The binder covered a surface of a bacterial BolA family transcriptional regulator made up of the edge of a β-sheet, the hydrophobic side chains beside it, and the flanking helices and loops. Nothing here was measured in the laboratory: all structures and outcomes are computational predictions.

Target sequence: MASKKLKQKIYDSLKSGYFSETTDLVDVSDGFDDLVHVVIVSRKFDGKLARERHNLIWSELTKQLSNEEWGHVSLSIGASPEDVKTL

Starting binder, an 86-residue miniprotein: QSKLETLISLLSQFNEQLIKKIKKKGKDDDEAFEEVKEEIEEFAKENGFDPEDVFIVKGPNKIIINTPVDPKFIKAIPKLIKLLLQ

Predicted structure:
């Protein structure tokens, strides 16, 4: 399991930055071993391919976190609200 | 919500198998990563996905998975896991 402090720092970096709308949902959870999963639901992902979504998420992570810290992230999923509805 | 949770659970399984496959190749990590990356790109093309929409990125210590949030892709994940097991 990744540390609670790390997960909280990742959450805060995302939710206080680009993904700061009250309707934005940011979920930071445990993956395999000490890995971290990041899932974000935001209208900022509307119409974007996964590469574009990755770039938006990664830009925020690398601004706020050291290589050691964001290096724990192994899953980075950006979803629009419409994606979630149509799943 | 529950479908998104299902997608994340399947991607967690895929991530685990991906990491194991790269370690199992018995090569330098960079070379093993590139081979698996090419396999995933071919899978994407063969199954009607844009390679910009299904891909992996090498982080400092880990591999980062990026996929569409799409019911068609949820159905494809078991095939992708099987590909990695071979």

The binder's first helix lay across target Val39, Leu75 and Ile77, its second strand paired with target Ser74, and its first strand rested against the helix bearing target Arg51 and His54. Each mutant was made from, and compared with, the best binder so far, called the parent.

The first mutant, F55E+K62G, altered binder Phe55, which lay against target Ala50, Arg51 and His54, and binder Lys62, which touched target Leu35. Predicted binding was reduced. Glu55 formed a salt bridge with Arg51 but left Ala50, and Gly62 had no lasting contact. The charge pair may have been poor compensation for the aromatic ring, although the mutations were not separated.

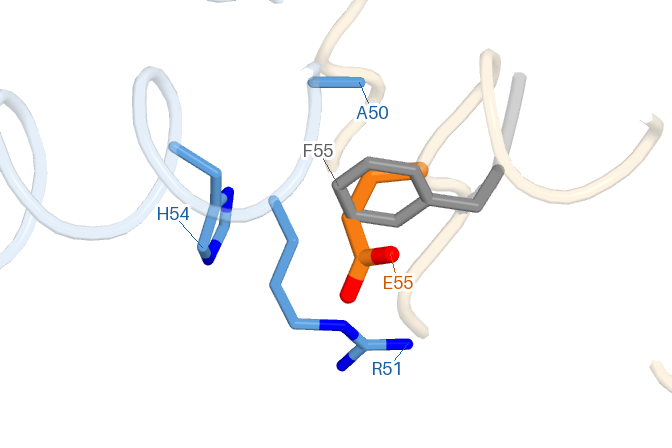
F55E beside target Ala50, Arg51 and His54, with the old side chain in gray, the new one in orange and target residues in blue. Here and below, any dashes link polar atoms that lie close in one sampled model; the text follows the consensus of the predictions, so the two can differ.

I40V shortened a residue of the binder's second helix that had no regular partner on the target. Predicted binding was essentially unchanged. The valine likewise stayed out of the interface, which probably explains the tolerance.

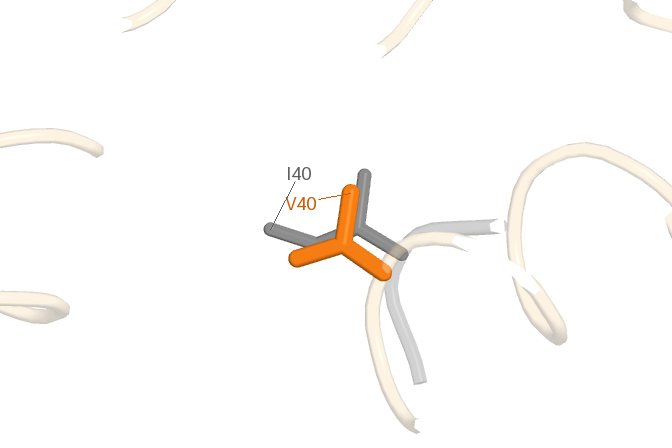
I40V, with no target residue near enough to draw.

In K62Y+D70H, the binder exchanged the lysine beside target Leu35 and an aspartate that grazed target Leu87. The pair left predicted binding about where it was. Tyr62 reached target Leu35, Gly71 and His72, while His70 made no persistent contact. Hydrogen bonds to target Ala50 and His54 disappeared elsewhere, perhaps offsetting the tyrosine's wider reach.

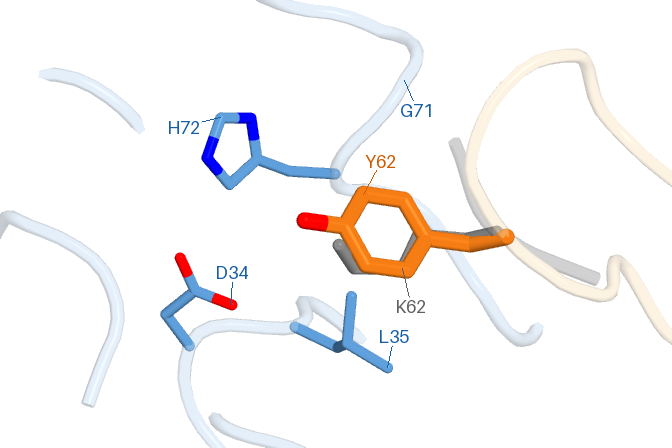
K62Y with target Asp34, Leu35, Gly71 and His72.

I65V trimmed binder Ile65, which shared a backbone hydrogen bond with target Ser74 and leaned on target Leu75. Predicted binding improved, and this mutant became the parent. Valine kept both interactions, so the contacts do not explain the gain; a smaller β-branched side chain may simply fit the paired strands more easily.

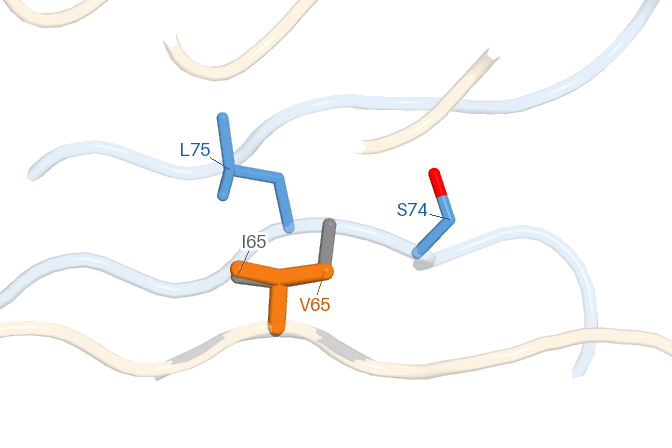
I65V with target Ser74 and Leu75.

F55L+P71N replaced the binder's ring against target Ala50, Arg51 and His54, along with a proline touching target Leu87. The combination was predicted to destabilize the complex. Both new residues kept those partners, but binder Glu52 lost its salt bridge to Arg51 and binder Asp53 its hydrogen bond to Ala50. Leucine may have supported that loop less well, or the proline's rigidity may have been missed.

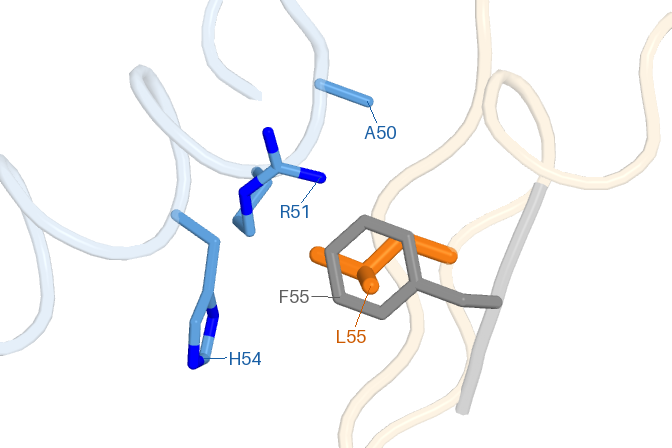
F55L with target Ala50, Arg51 and His54.

K23R+I74Q changed binder Lys23, which had no stable contact with the target, and binder Ile74, which only brushed target Leu87. Together they were predicted to stabilize the complex, and both were carried forward. Arg23 formed a salt bridge with target Asp33, Gln74 remained peripheral, and binder Val65 added a backbone hydrogen bond to target Ser76. Arginine's long reach plausibly suits the acidic loop, though neither mutation was tested alone.

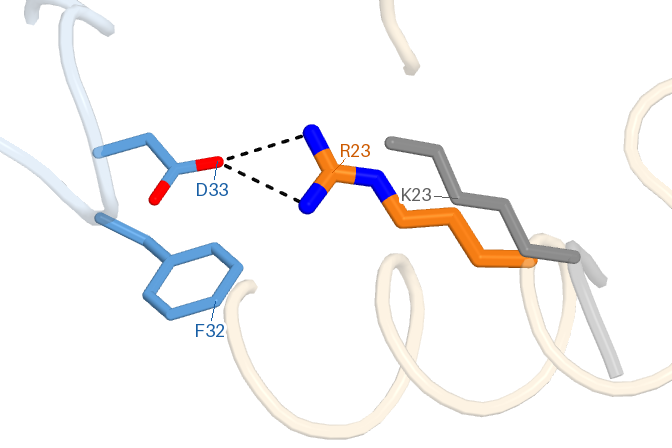
K23R with target Phe32 and Asp33.

N15Q lengthened binder Asn15, which was hydrogen-bonded to the backbone and side chain of target Ser74. The result was reduced predicted binding. Glutamine kept these bonds, but binder Ile19 and Lys20 came away from target Phe32, and binder Leu7 from target Leu87. The extra methylene may have crowded a site already spaced for asparagine.

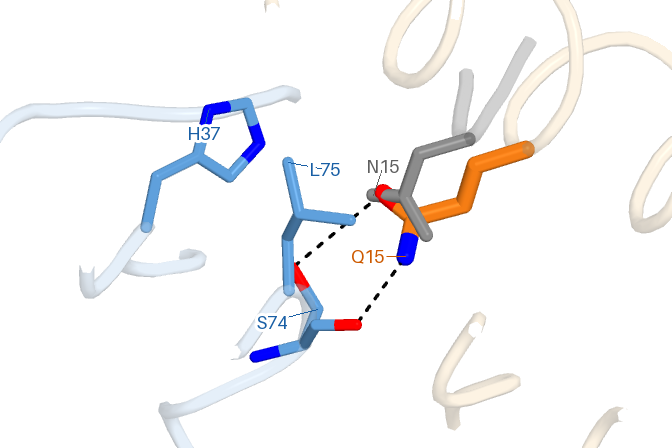
N15Q with target His37, Ser74 and Leu75.

N15Q+P68I combined the same mutation at target Ser74 with replacement of binder Pro68, which skimmed target Ala50. Predicted binding was again reduced. Gln15 held Ser74 and Ile68 stayed marginal, while the hydrogen bond from binder Asp53 to Ala50 was lost. Since N15Q was unfavorable alone, this mutant said little about the proline.

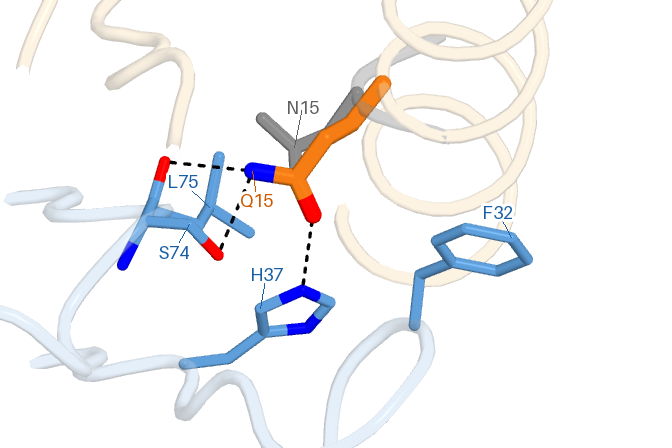
N15Q with target Phe32, His37, Ser74 and Leu75.

S12A removed the hydroxyl of binder Ser12, in glancing contact with target His37 and Leu75. There was no appreciable change in predicted binding, and the parent was retained. Alanine made the same faint contacts, suggesting that the hydroxyl contributed little.

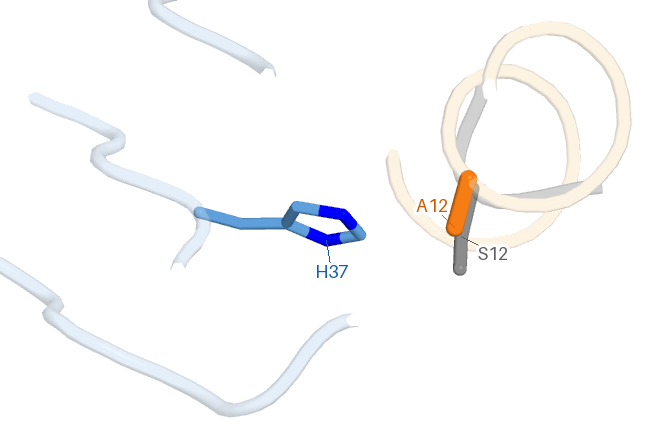
S12A with target His37.

S12A+P68I altered both of these lightly engaged binder residues, the serine near target His37 and Leu75 and the proline near target Ala50. The modelled complex was destabilized. Ala12 kept its faint contacts, Ile68 had no consistent partner, and hydrogen bonds to target Ala50 and Ser76 were lost. Because S12A alone was neutral, P68I was the likely cause, perhaps by loosening a loop that proline had held in shape.

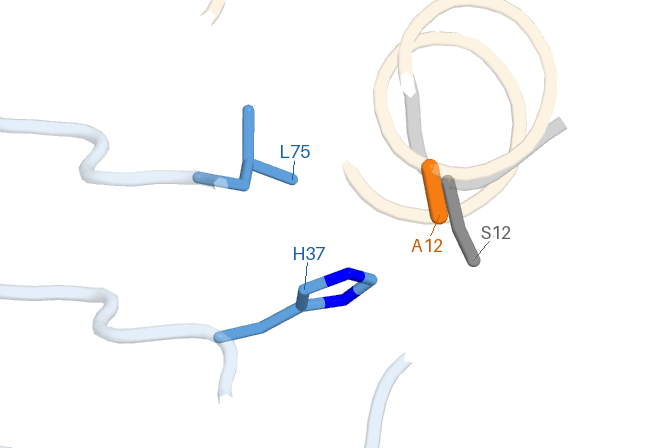
S12A with target His37 and Leu75.

I8F+F55W enlarged binder Ile8, seated on target Val39 and Ile77, and binder Phe55, against target Ala50, Arg51 and His54. This reduced predicted binding. Phe8 touched target His37, Val39 and Leu75 but no longer Ile77, and Trp55 gave up Ala50. Either side chain may have been too bulky for its site.

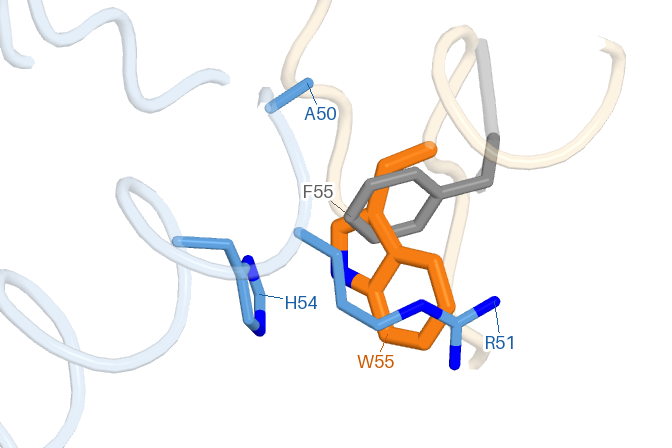
F55W with target Ala50, Arg51 and His54.

L7Q+I63L replaced binder Leu7, which rested on target Leu87, and binder Ile63, at the fringe of target Ser74. The pair was predicted to destabilize the complex. Gln7 scarcely reached Leu87, and Leu63 only brushed target Val73 and Ser74. Weakened hydrophobic contact is a plausible cause, as is the loss of a β-branched residue from the strand.

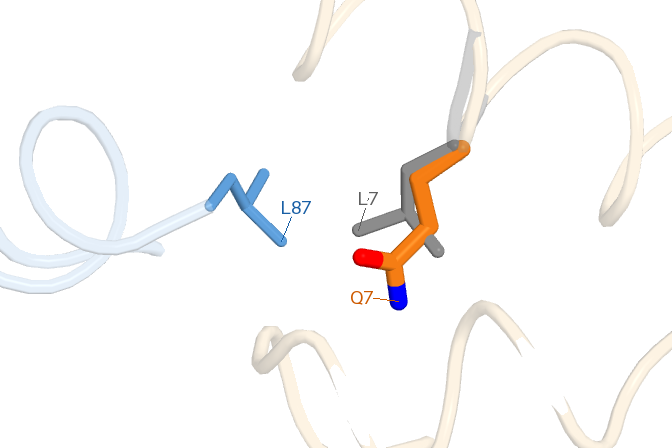
L7Q with target Leu87.

N61Q extended binder Asn61, a loop residue with no settled contact on the target. Predicted binding fell below that of the parent. Gln61 grazed target Glu68 and Gly71, and no interaction was lost, so the contacts offer no explanation.

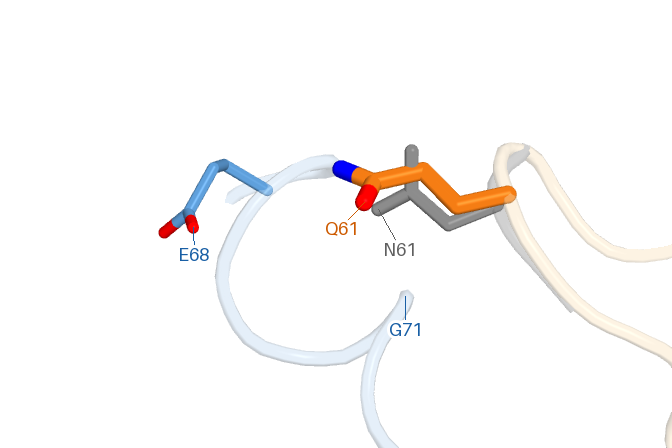
N61Q with target Glu68 and Gly71.

L7F+K62G changed the binder's leucine on target Leu87 and its lysine on target Leu35. Predicted binding was improved, making this the new parent. Phe7 stayed on Leu87, while Gly62 nearly lost touch with Leu35. Binder Asn61 and Glu52 gained hydrogen bonds to the backbones of target Gly71 and Arg51, respectively, although the backbone bond to target Ser76 was lost. The ring may cover Leu87 better, or glycine may ease the turn. K62G had also appeared in the unfavorable first mutant, so its own contribution remained uncertain.

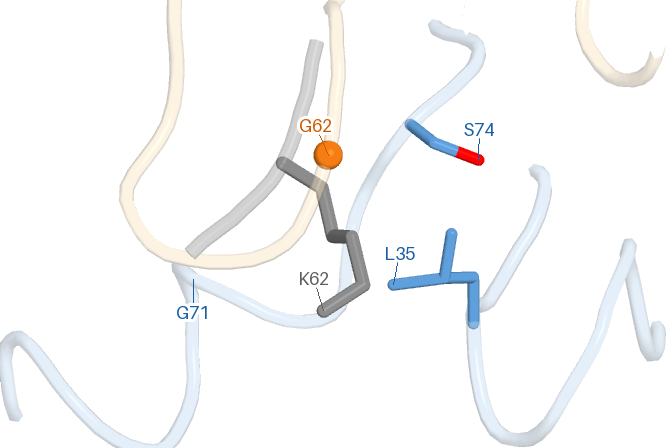
K62G with target Leu35, Gly71 and Ser74.

N15Q was then made in this parent, where binder Asn15 still bonded to both the backbone and side chain of target Ser74. Here too, predicted binding was reduced. Gln15 kept the side-chain bond but lost the backbone one, and binder Asn66 lost its hydrogen bond to target Ser76, again suggesting that glutamine was too long.

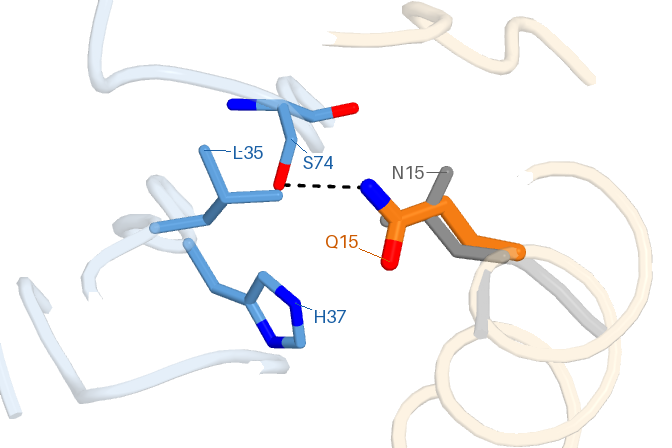
N15Q with target Leu35, His37 and Ser74.

S12A+N61K replaced binder Ser12, lightly touching target His37, and binder Asn61, hydrogen-bonded to the backbone of target Gly71. Predicted binding was effectively unchanged, and neither mutation was kept. Ala12 stayed near His37, while Lys61 lay along target Gly71 and His72, possibly making up for the lost hydrogen bond.

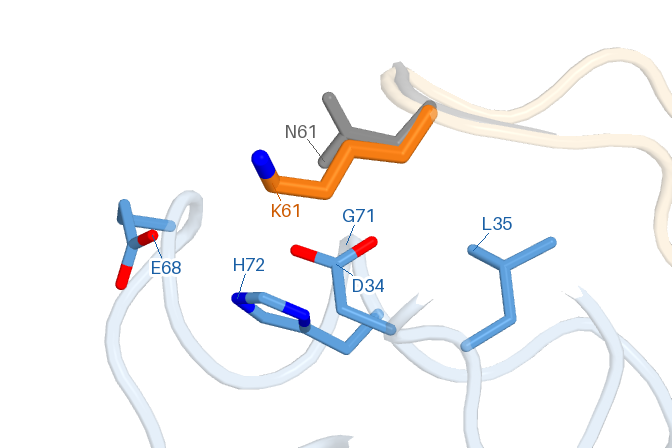
N61K with target Asp34, Leu35, Glu68, Gly71 and His72.

The best design overall was therefore L7F+K23R+K62G+I65V+I74Q. Its predicted binding was greatly improved over that of the starting binder, and its interface was modelled with confidence.

Final sequence: QSKLETFISLLSQFNEQLIKKIRKKGKDDDEAFEEVKEEIEEFAKENGFDPEDVFIVKGPNGIIVNTPVDPKFQKAIPKLIKLLLQ

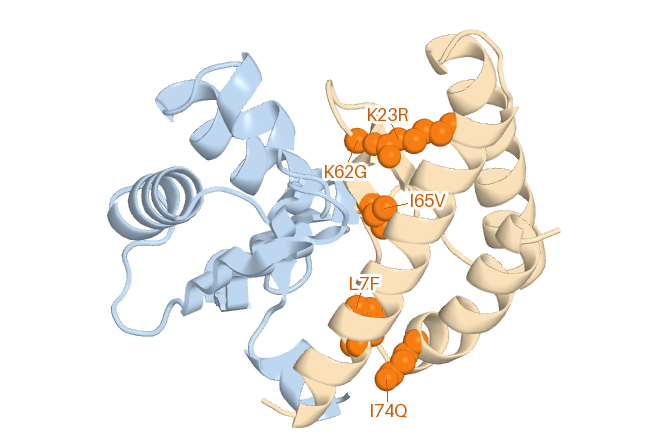
The whole final complex, with the target in pale blue, the binder in pale orange and side chains that differ from the start as orange spheres.

Against this target, the predictions favored a first helix with hydrophobic side chains at binder positions 4, 7, 8 and 11, covering target Leu87, Val39, Leu75 and Ile77. Farther along, the preferred binder had a short amide, Asn15, bonded to target Ser74, and Arg23 paired with target Asp33. At the sheet edge, valine was favored over isoleucine at binder position 65, flanked by Ile64 on target Trp58 and Asn66 bonded to target His54 and Ser76. Binder Phe55 and the acidic Glu52 and Asp53 engaged the helix around target Arg51.

Binder positions 12 and 40 tolerated small changes, and position 62 did not require lysine. The predictions argued against glutamine at binder positions 15 and 61 and, probably, isoleucine in place of binder Pro68. Replacing Phe55, enlarging Ile8 or making position 7 polar in the binder also looked unfavorable, though each was seen only alongside a second mutation.